A nanobody against an AsnC family protein

The surface this nanobody covers is a group of helices and adjoining loops on an AsnC family protein from Actinomycetes. It mixes aromatic and aliphatic side chains with charged ones, including several arginines. Every structure and binding outcome here is computed rather than measured.

Target sequence: MVDTTTNDPNDPVGHLVALRAVAEARRDLDDREYFHVLQARALGVSWEGIASALGVSRQAVHRRFRRRIAGDALATS

Starting nanobody sequence: QVQLVESGGGLVQPGGSLRLSCAASGFTISTFNMGWYRQAPGKQRELVARFDTGGTPLYADSVKGRFTISGDNAKNTVYLQMNSLKPEDTAVYYCNALKEIDFESDEAIIYWGQGTQVTVSS

Computed backbone of the complex, before any changes:
Amino acid sequence: MVDTTTNDPNDPVGHLVALRAVAEARRDLDDREYFHVLQARALGVSWEGIASALGVSRQAVHRRFRRRIAGDALATS
Amino acid sequence: QVQLVESGGGLVQPGGSLRLSCAASGFTISTFNMGWYRQAPGKQRELVARFDTGGTPLYADSVKGRFTISGDNAKNTVYLQMNSLKPEDTAVYYCNALKEIDFESDEAIIYWGQGTQVTVSS
Repeated sequence: MVDTTTNDPNDPVGHLVALRAVAEARRDLDDREYFHVLQARALGVSWEGIASALGVSRQAVHRRFRRRIAGDALATS
Repeated sequence: QVQLVESGGGLVQPGGSLRLSCAASGFTISTFNMGWYRQAPGKQRELVARFDTGGTPLYADSVKGRFTISGDNAKNTVYLQMNSLKPEDTAVYYCNALKEIDFESDEAIIYWGQGTQVTVSS
């Protein structure tokens, strides 16, 4: 059984490529958002101010950035 | 006493390179989020480069592909390698240390260096 990848529009591989592009774009947007959050925090902006700017609750900001906030020390080694 | 000391600034021609250093004392850089900011005359201070979770760097769009942030925990020092410099990169460059203490109270520790001048001119 030979599995051949083509540019056939009915080939599901084309949809997987598109999904990877969507995931990359989402990751870029998340990075840009966090970049501005870090800038704001270094300038003394409150988490409430950040949440208001994003149109979400303070708790939602915490859930969204918890992993990044907890692991944002410079290199651990 | 806490101190961040930037060095490595200077005058350079367009297309040139500089390496900035930020030596930290009074705290351990590995427990802080370290970054570089810059401020041109008459403009607001802007984030240039910063570490993300796990040490992956984040860059301003204007410097991507040209600048590289790195750190040396043994020397307690952070670096900014700046290549392909342009006149618009002219600014005072500041080292910043940020450590979030308590999300609920907004408590954080924020340290700034005194800055080092970078001038890109023909």

Residues are numbered sequentially along each chain, not by an antibody scheme. Each variant is made from the current lead and compared with it, beginning with the starting nanobody.

What is L98F, in the binder's CDR3, predicted to do to the interaction?

Result: It loosens the predicted interaction. The leucine only grazes target L38, R41 and A42. A rigid ring may fit poorly here in this design, but the variant has no reliable model to show why.

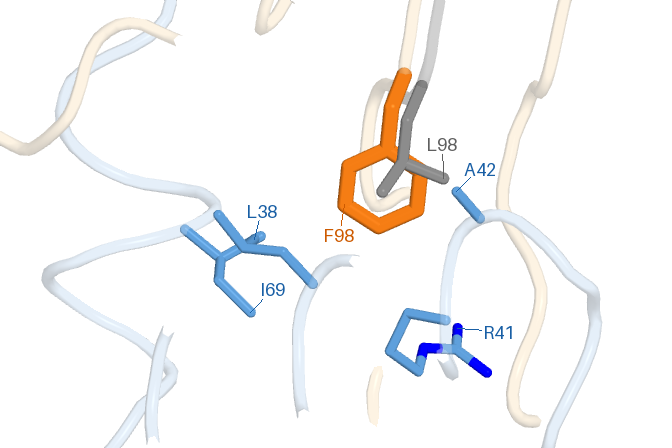
L98F near target L38, R41 and A42, with the old side chain gray, the new one orange and target residues blue. Each close-up shows one of several predicted models, with close polar atoms joined by dashes; the text goes by what most predictions agree on, which may be fewer bonds.

Is any binding penalty expected from L58I, in CDR2?

Result: Yes, a penalty is expected. The leucine rests against target D31 and F35. Isoleucine branches closer to the backbone, which might disturb that fit, though the variant's placement is too uncertain to tell.

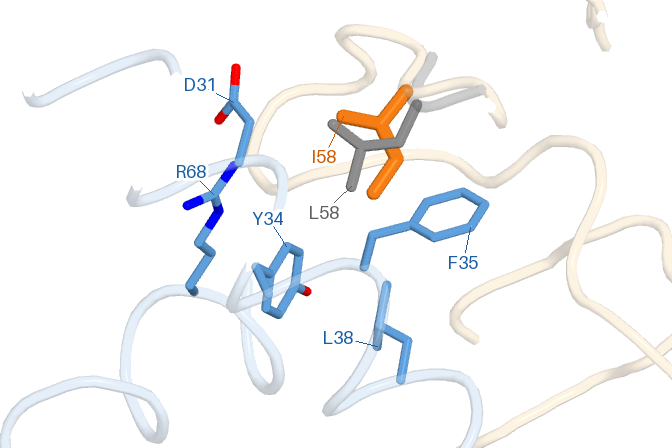
L58I beside target D31, Y34 and F35.

Would the CDR3 variant F103I hurt the binder's grip?

Result: Yes, it is predicted to weaken binding. The phenylalanine lies against target W47, R58 and H62, and its backbone hydrogen-bonds to R58. No dependable pose emerges for isoleucine, but a flat ring plausibly suits these flat side chains better.

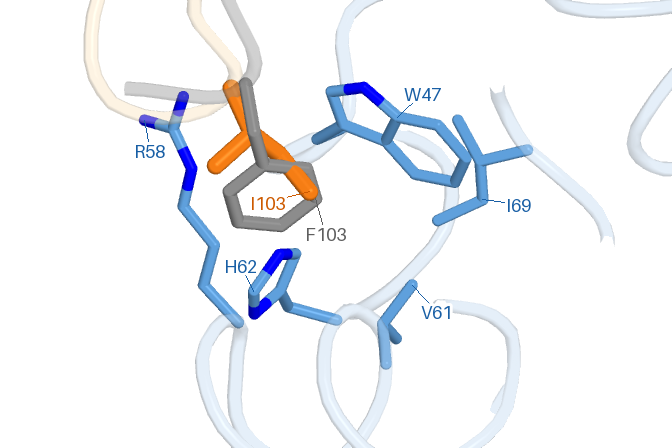
F103I among target W47, R58 and H62.

Does T53V, in CDR2, make this a weaker binder?

Result: Not weaker, just about equivalent in the prediction. Threonine hydrogen-bonds to the backbone of target R68 and touches R68 and G71. Valine, similar in shape but without the hydroxyl, loses that bond and leans on R67 and R68, which may compensate. The change is not kept.

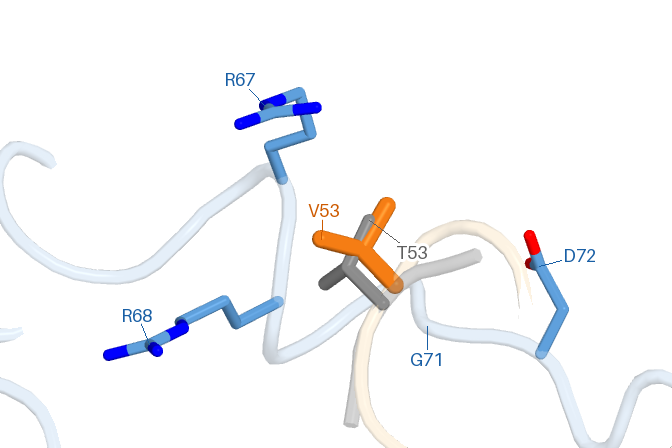
T53V next to target R67, R68 and G71.

Is binding lower or higher after N96Y, at the base of CDR3?

Result: Predicted binding is lower. The asparagine just reaches target A42. There may be too little room for tyrosine, but without a trustworthy structure the cause stays open.

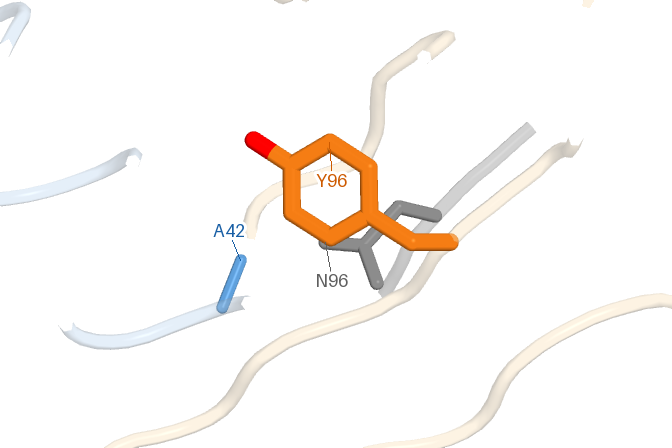
N96Y with target A42.

What do K99R and F103W, both in CDR3, do to the interaction?

Result: Together they loosen the modelled interaction. Binder K99 has no consistent target contact, whereas F103 sits against target W47, R58 and H62. The bulkier tryptophan is a reasonable suspect, but the changes come together and the variant cannot be placed with confidence.

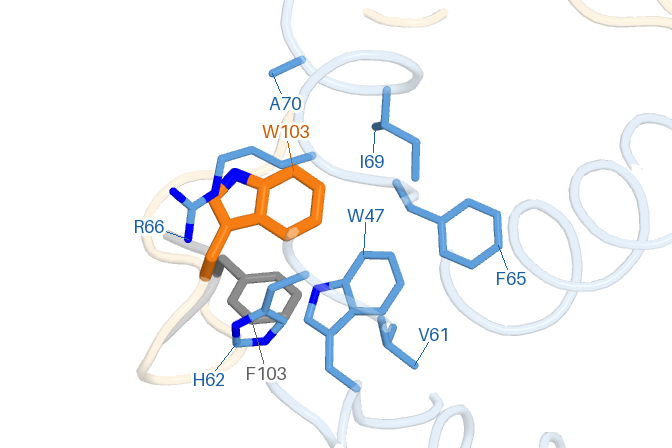
F103W near target W47, H62 and F65.

Is there any binding penalty from D106W, in CDR3?

Result: Yes, a large predicted penalty. The aspartate forms a salt bridge with target R58, hydrogen-bonds to the backbone of W47 and touches S46, while its own backbone bonds to R41. The variant gives no reliable pose, but a bulky, neutral indole cannot supply the carboxylate's chemistry, a likely reason for the loss.

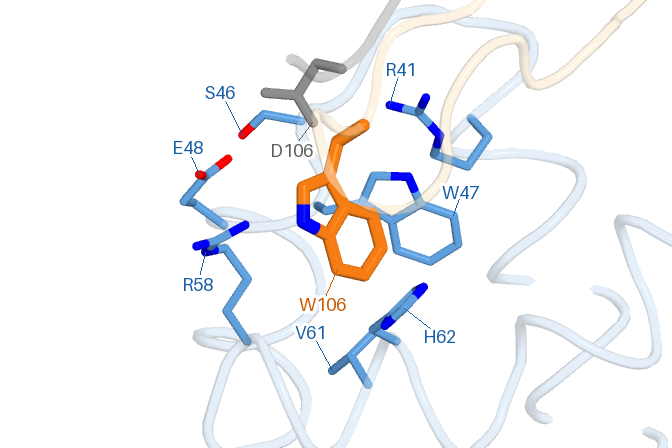
D106W beside target R41, S46, W47 and R58.

Would the CDR3 variant E100D hurt the binder's hold on the target?

Result: Yes, binding is expected to weaken. The glutamate pairs with the charge of target R41, hydrogen-bonds to W47 and lies against W47 and I69. Aspartate keeps the charge but is one carbon shorter, so reach probably matters, although no dependable model confirms it.

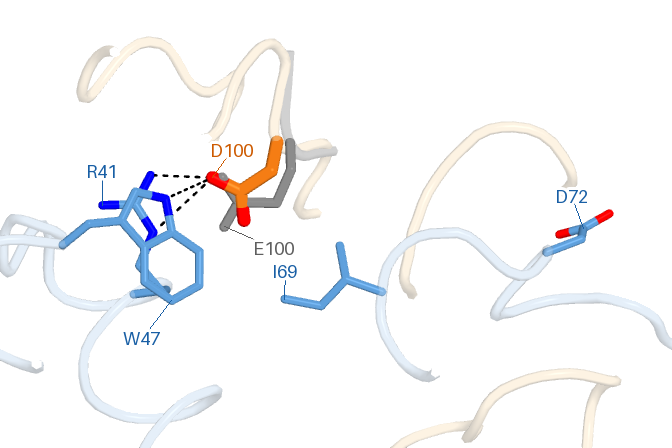
E100D with target R41, W47 and I69.

Do R50D in CDR2 and K99R in CDR3 together make a weaker binder?

Result: Not weaker; it is predicted to be stronger, and this variant replaces the starting nanobody as the current lead. Binder position 50 touches target L38 before and after, and the new R99 brushes target A70 and G71.

The pose also shifts. Binder N33 and the backbone of E100 gain hydrogen bonds to the backbone of target A70, and the backbone of binder L47 gains one to target Q39. Binder D52 moves away from the like charge of target D31 but loses its salt bridge with R68. Swapping a positive charge for a negative one may suit this arginine-rich surface, though this variant alone cannot divide the credit.

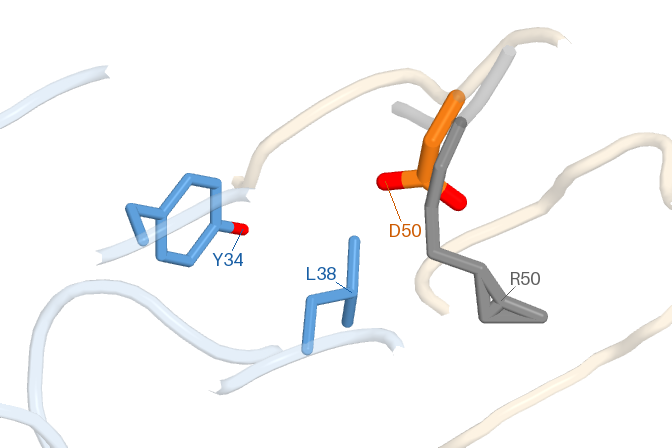
R50D next to target Y34 and L38.

Is binding lower or higher after D50R, which restores the CDR2 arginine while keeping R99?

Result: Computed binding is lower. Either residue touches target L38, but binder N33 loses its bond to the backbone of target A70. New links, from the backbone of binder R45 to target Q39 and from binder D61 to target R32, apparently do not compensate. This reversal shows that D50 contributes, at least alongside R99, and the aspartate stays.

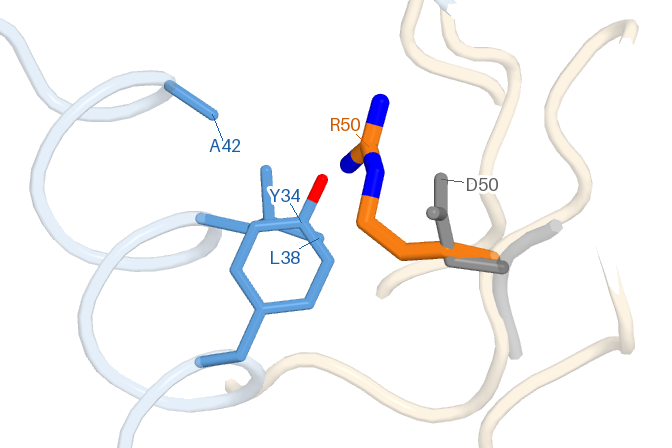
D50R near target Y34, L38 and A42.

What does D106Y, in CDR3, do to the interaction?

Result: It loosens the predicted interaction. Tyrosine still touches target S46, and it contacts and hydrogen-bonds to E48, but the R58 salt bridge and the bonds to R41 and W47 disappear. Those losses seem to outweigh new links from binder N33 and D52 to target R68.

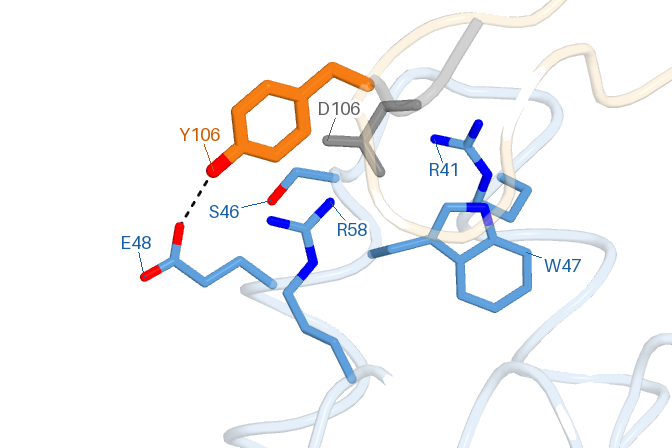
D106Y among target S46, W47, E48 and R58.

Does D106W carry any binding penalty now that the binder has D50 and R99?

Result: Yes, the computed penalty is again large. The aspartate's network with target R41, S46, W47 and R58 is the same in the current lead, and tryptophan again yields no credible pose. Both aromatic replacements fare worse, suggesting that this site favors a small acid.

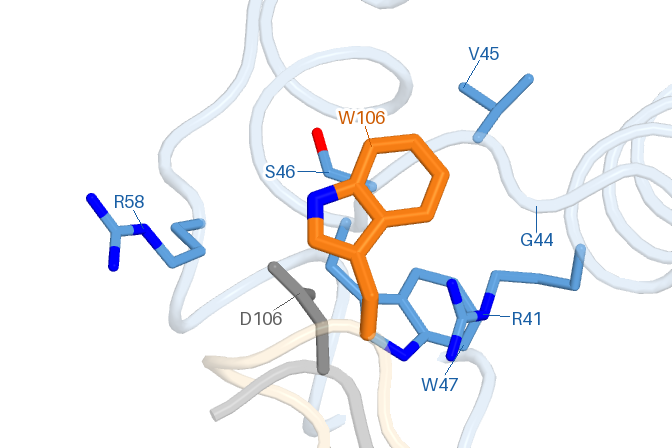
D106W with target R41, S46, W47 and R58.

Would the CDR3 variant D102Y hurt the binder's grip?

Result: No, predicted binding holds about steady. The aspartate has no regular partner, and tyrosine only skims target D72. Binder E100 gains a backbone bond with D72 and loses contact with target I69, while binder F103 picks up I69 and loses its bond to target R58. These trades may cancel, and the change is not carried forward.

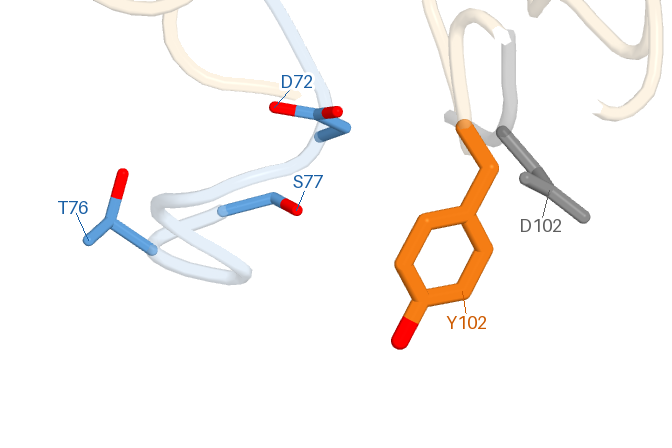
D102Y near target D72, T76 and S77.

Does the CDR2 change L58I make a weaker binder when D50 and R99 are present?

Result: It makes a stronger one in the prediction, and the variant becomes the current lead. Leucine here lies against target Y34 and F35; isoleucine keeps both and also reaches D31. The same change fares worse in the starting nanobody, so the shifted pose may be what accommodates the different branching.

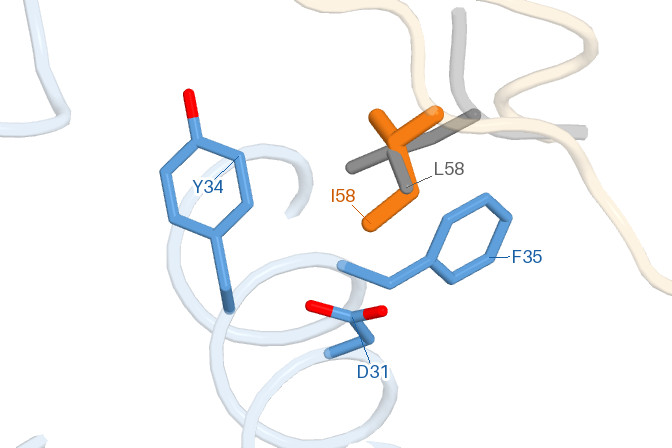
L58I against target D31, Y34 and F35.

Is binding lower or higher after T53A, in CDR2?

Result: Predicted binding is higher, and A53 joins the current lead. Threonine by now touches only target A70. Alanine nestles against R68, I69 and A70 and forms a backbone-to-backbone hydrogen bond with R68, while binder L98 gains contact with target A42. The smaller side chain probably lets the backbones approach. That fits the neutral outcome for threonine-sized valine, although that comparison comes from the starting design.

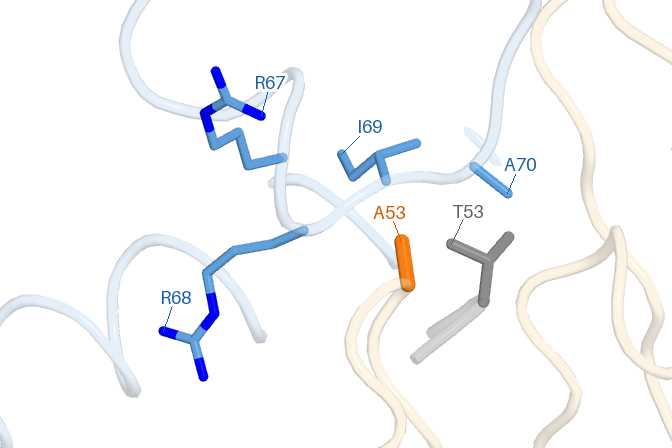
T53A beside target R68, I69 and A70.

What do L98F and E107Q, both in CDR3, do to the interaction?

Result: Nothing notable; the modelled interaction holds, and neither change is kept. Phenylalanine retains leucine's contacts with target R41 and A42 and adds L38 and I69, while binder position 107 only grazes R41 either way. Binder R99 gains contact with target A70, but binder E100 loses I69. The earlier L98F penalty is not evident, which could reflect either the altered lead or E107Q.

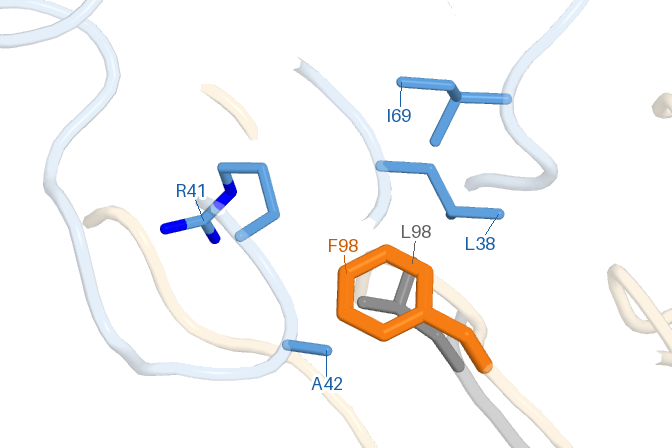
L98F among target L38, R41, A42 and I69.

The best design overall carries R50D, T53A, L58I and K99R. It is predicted to bind far better than the starting nanobody, with moderate confidence in the modelled interface.

Final nanobody sequence: QVQLVESGGGLVQPGGSLRLSCAASGFTISTFNMGWYRQAPGKQRELVADFDAGGTPIYADSVKGRFTISGDNAKNTVYLQMNSLKPEDTAVYYCNALREIDFESDEAIIYWGQGTQVTVSS

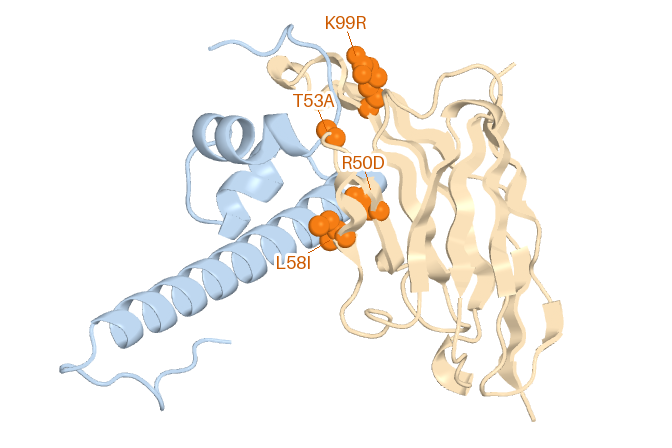
The whole final complex, with the target pale blue, the binder pale orange and the side chains that differ from the start as orange spheres.

The predictions favor a CDR3 that meets the target's arginines with well-placed acids: aspartate at binder position 106 for target R58 and the W47 backbone, and the longer glutamate at 100 for target R41 and W47. Between them, they favor phenylalanine at 103, lying against target W47, R58 and H62.

In CDR2 they favor aspartate over arginine at 50, beside target Y34 and L38, and a small alanine at 53, against the stretch from target R68 to A70. Isoleucine at 58 helps once D50 and R99 are present, though no benefit is established for R99 itself. Binder N33 and D52 add polar links, and framework residues Y37, L47 and A60 cover target F35 and Q39, but these positions are untested.

The predictions argue against aromatics at 106, especially tryptophan, a shorter acid at 100, isoleucine at 103 and tyrosine at 96. Tryptophan at 103 is suspect, and added rings at 98 or 102 show no gain in the variants tried. Because the same change can fare differently after the pose shifts, each preference applies most safely to the design in which it appears.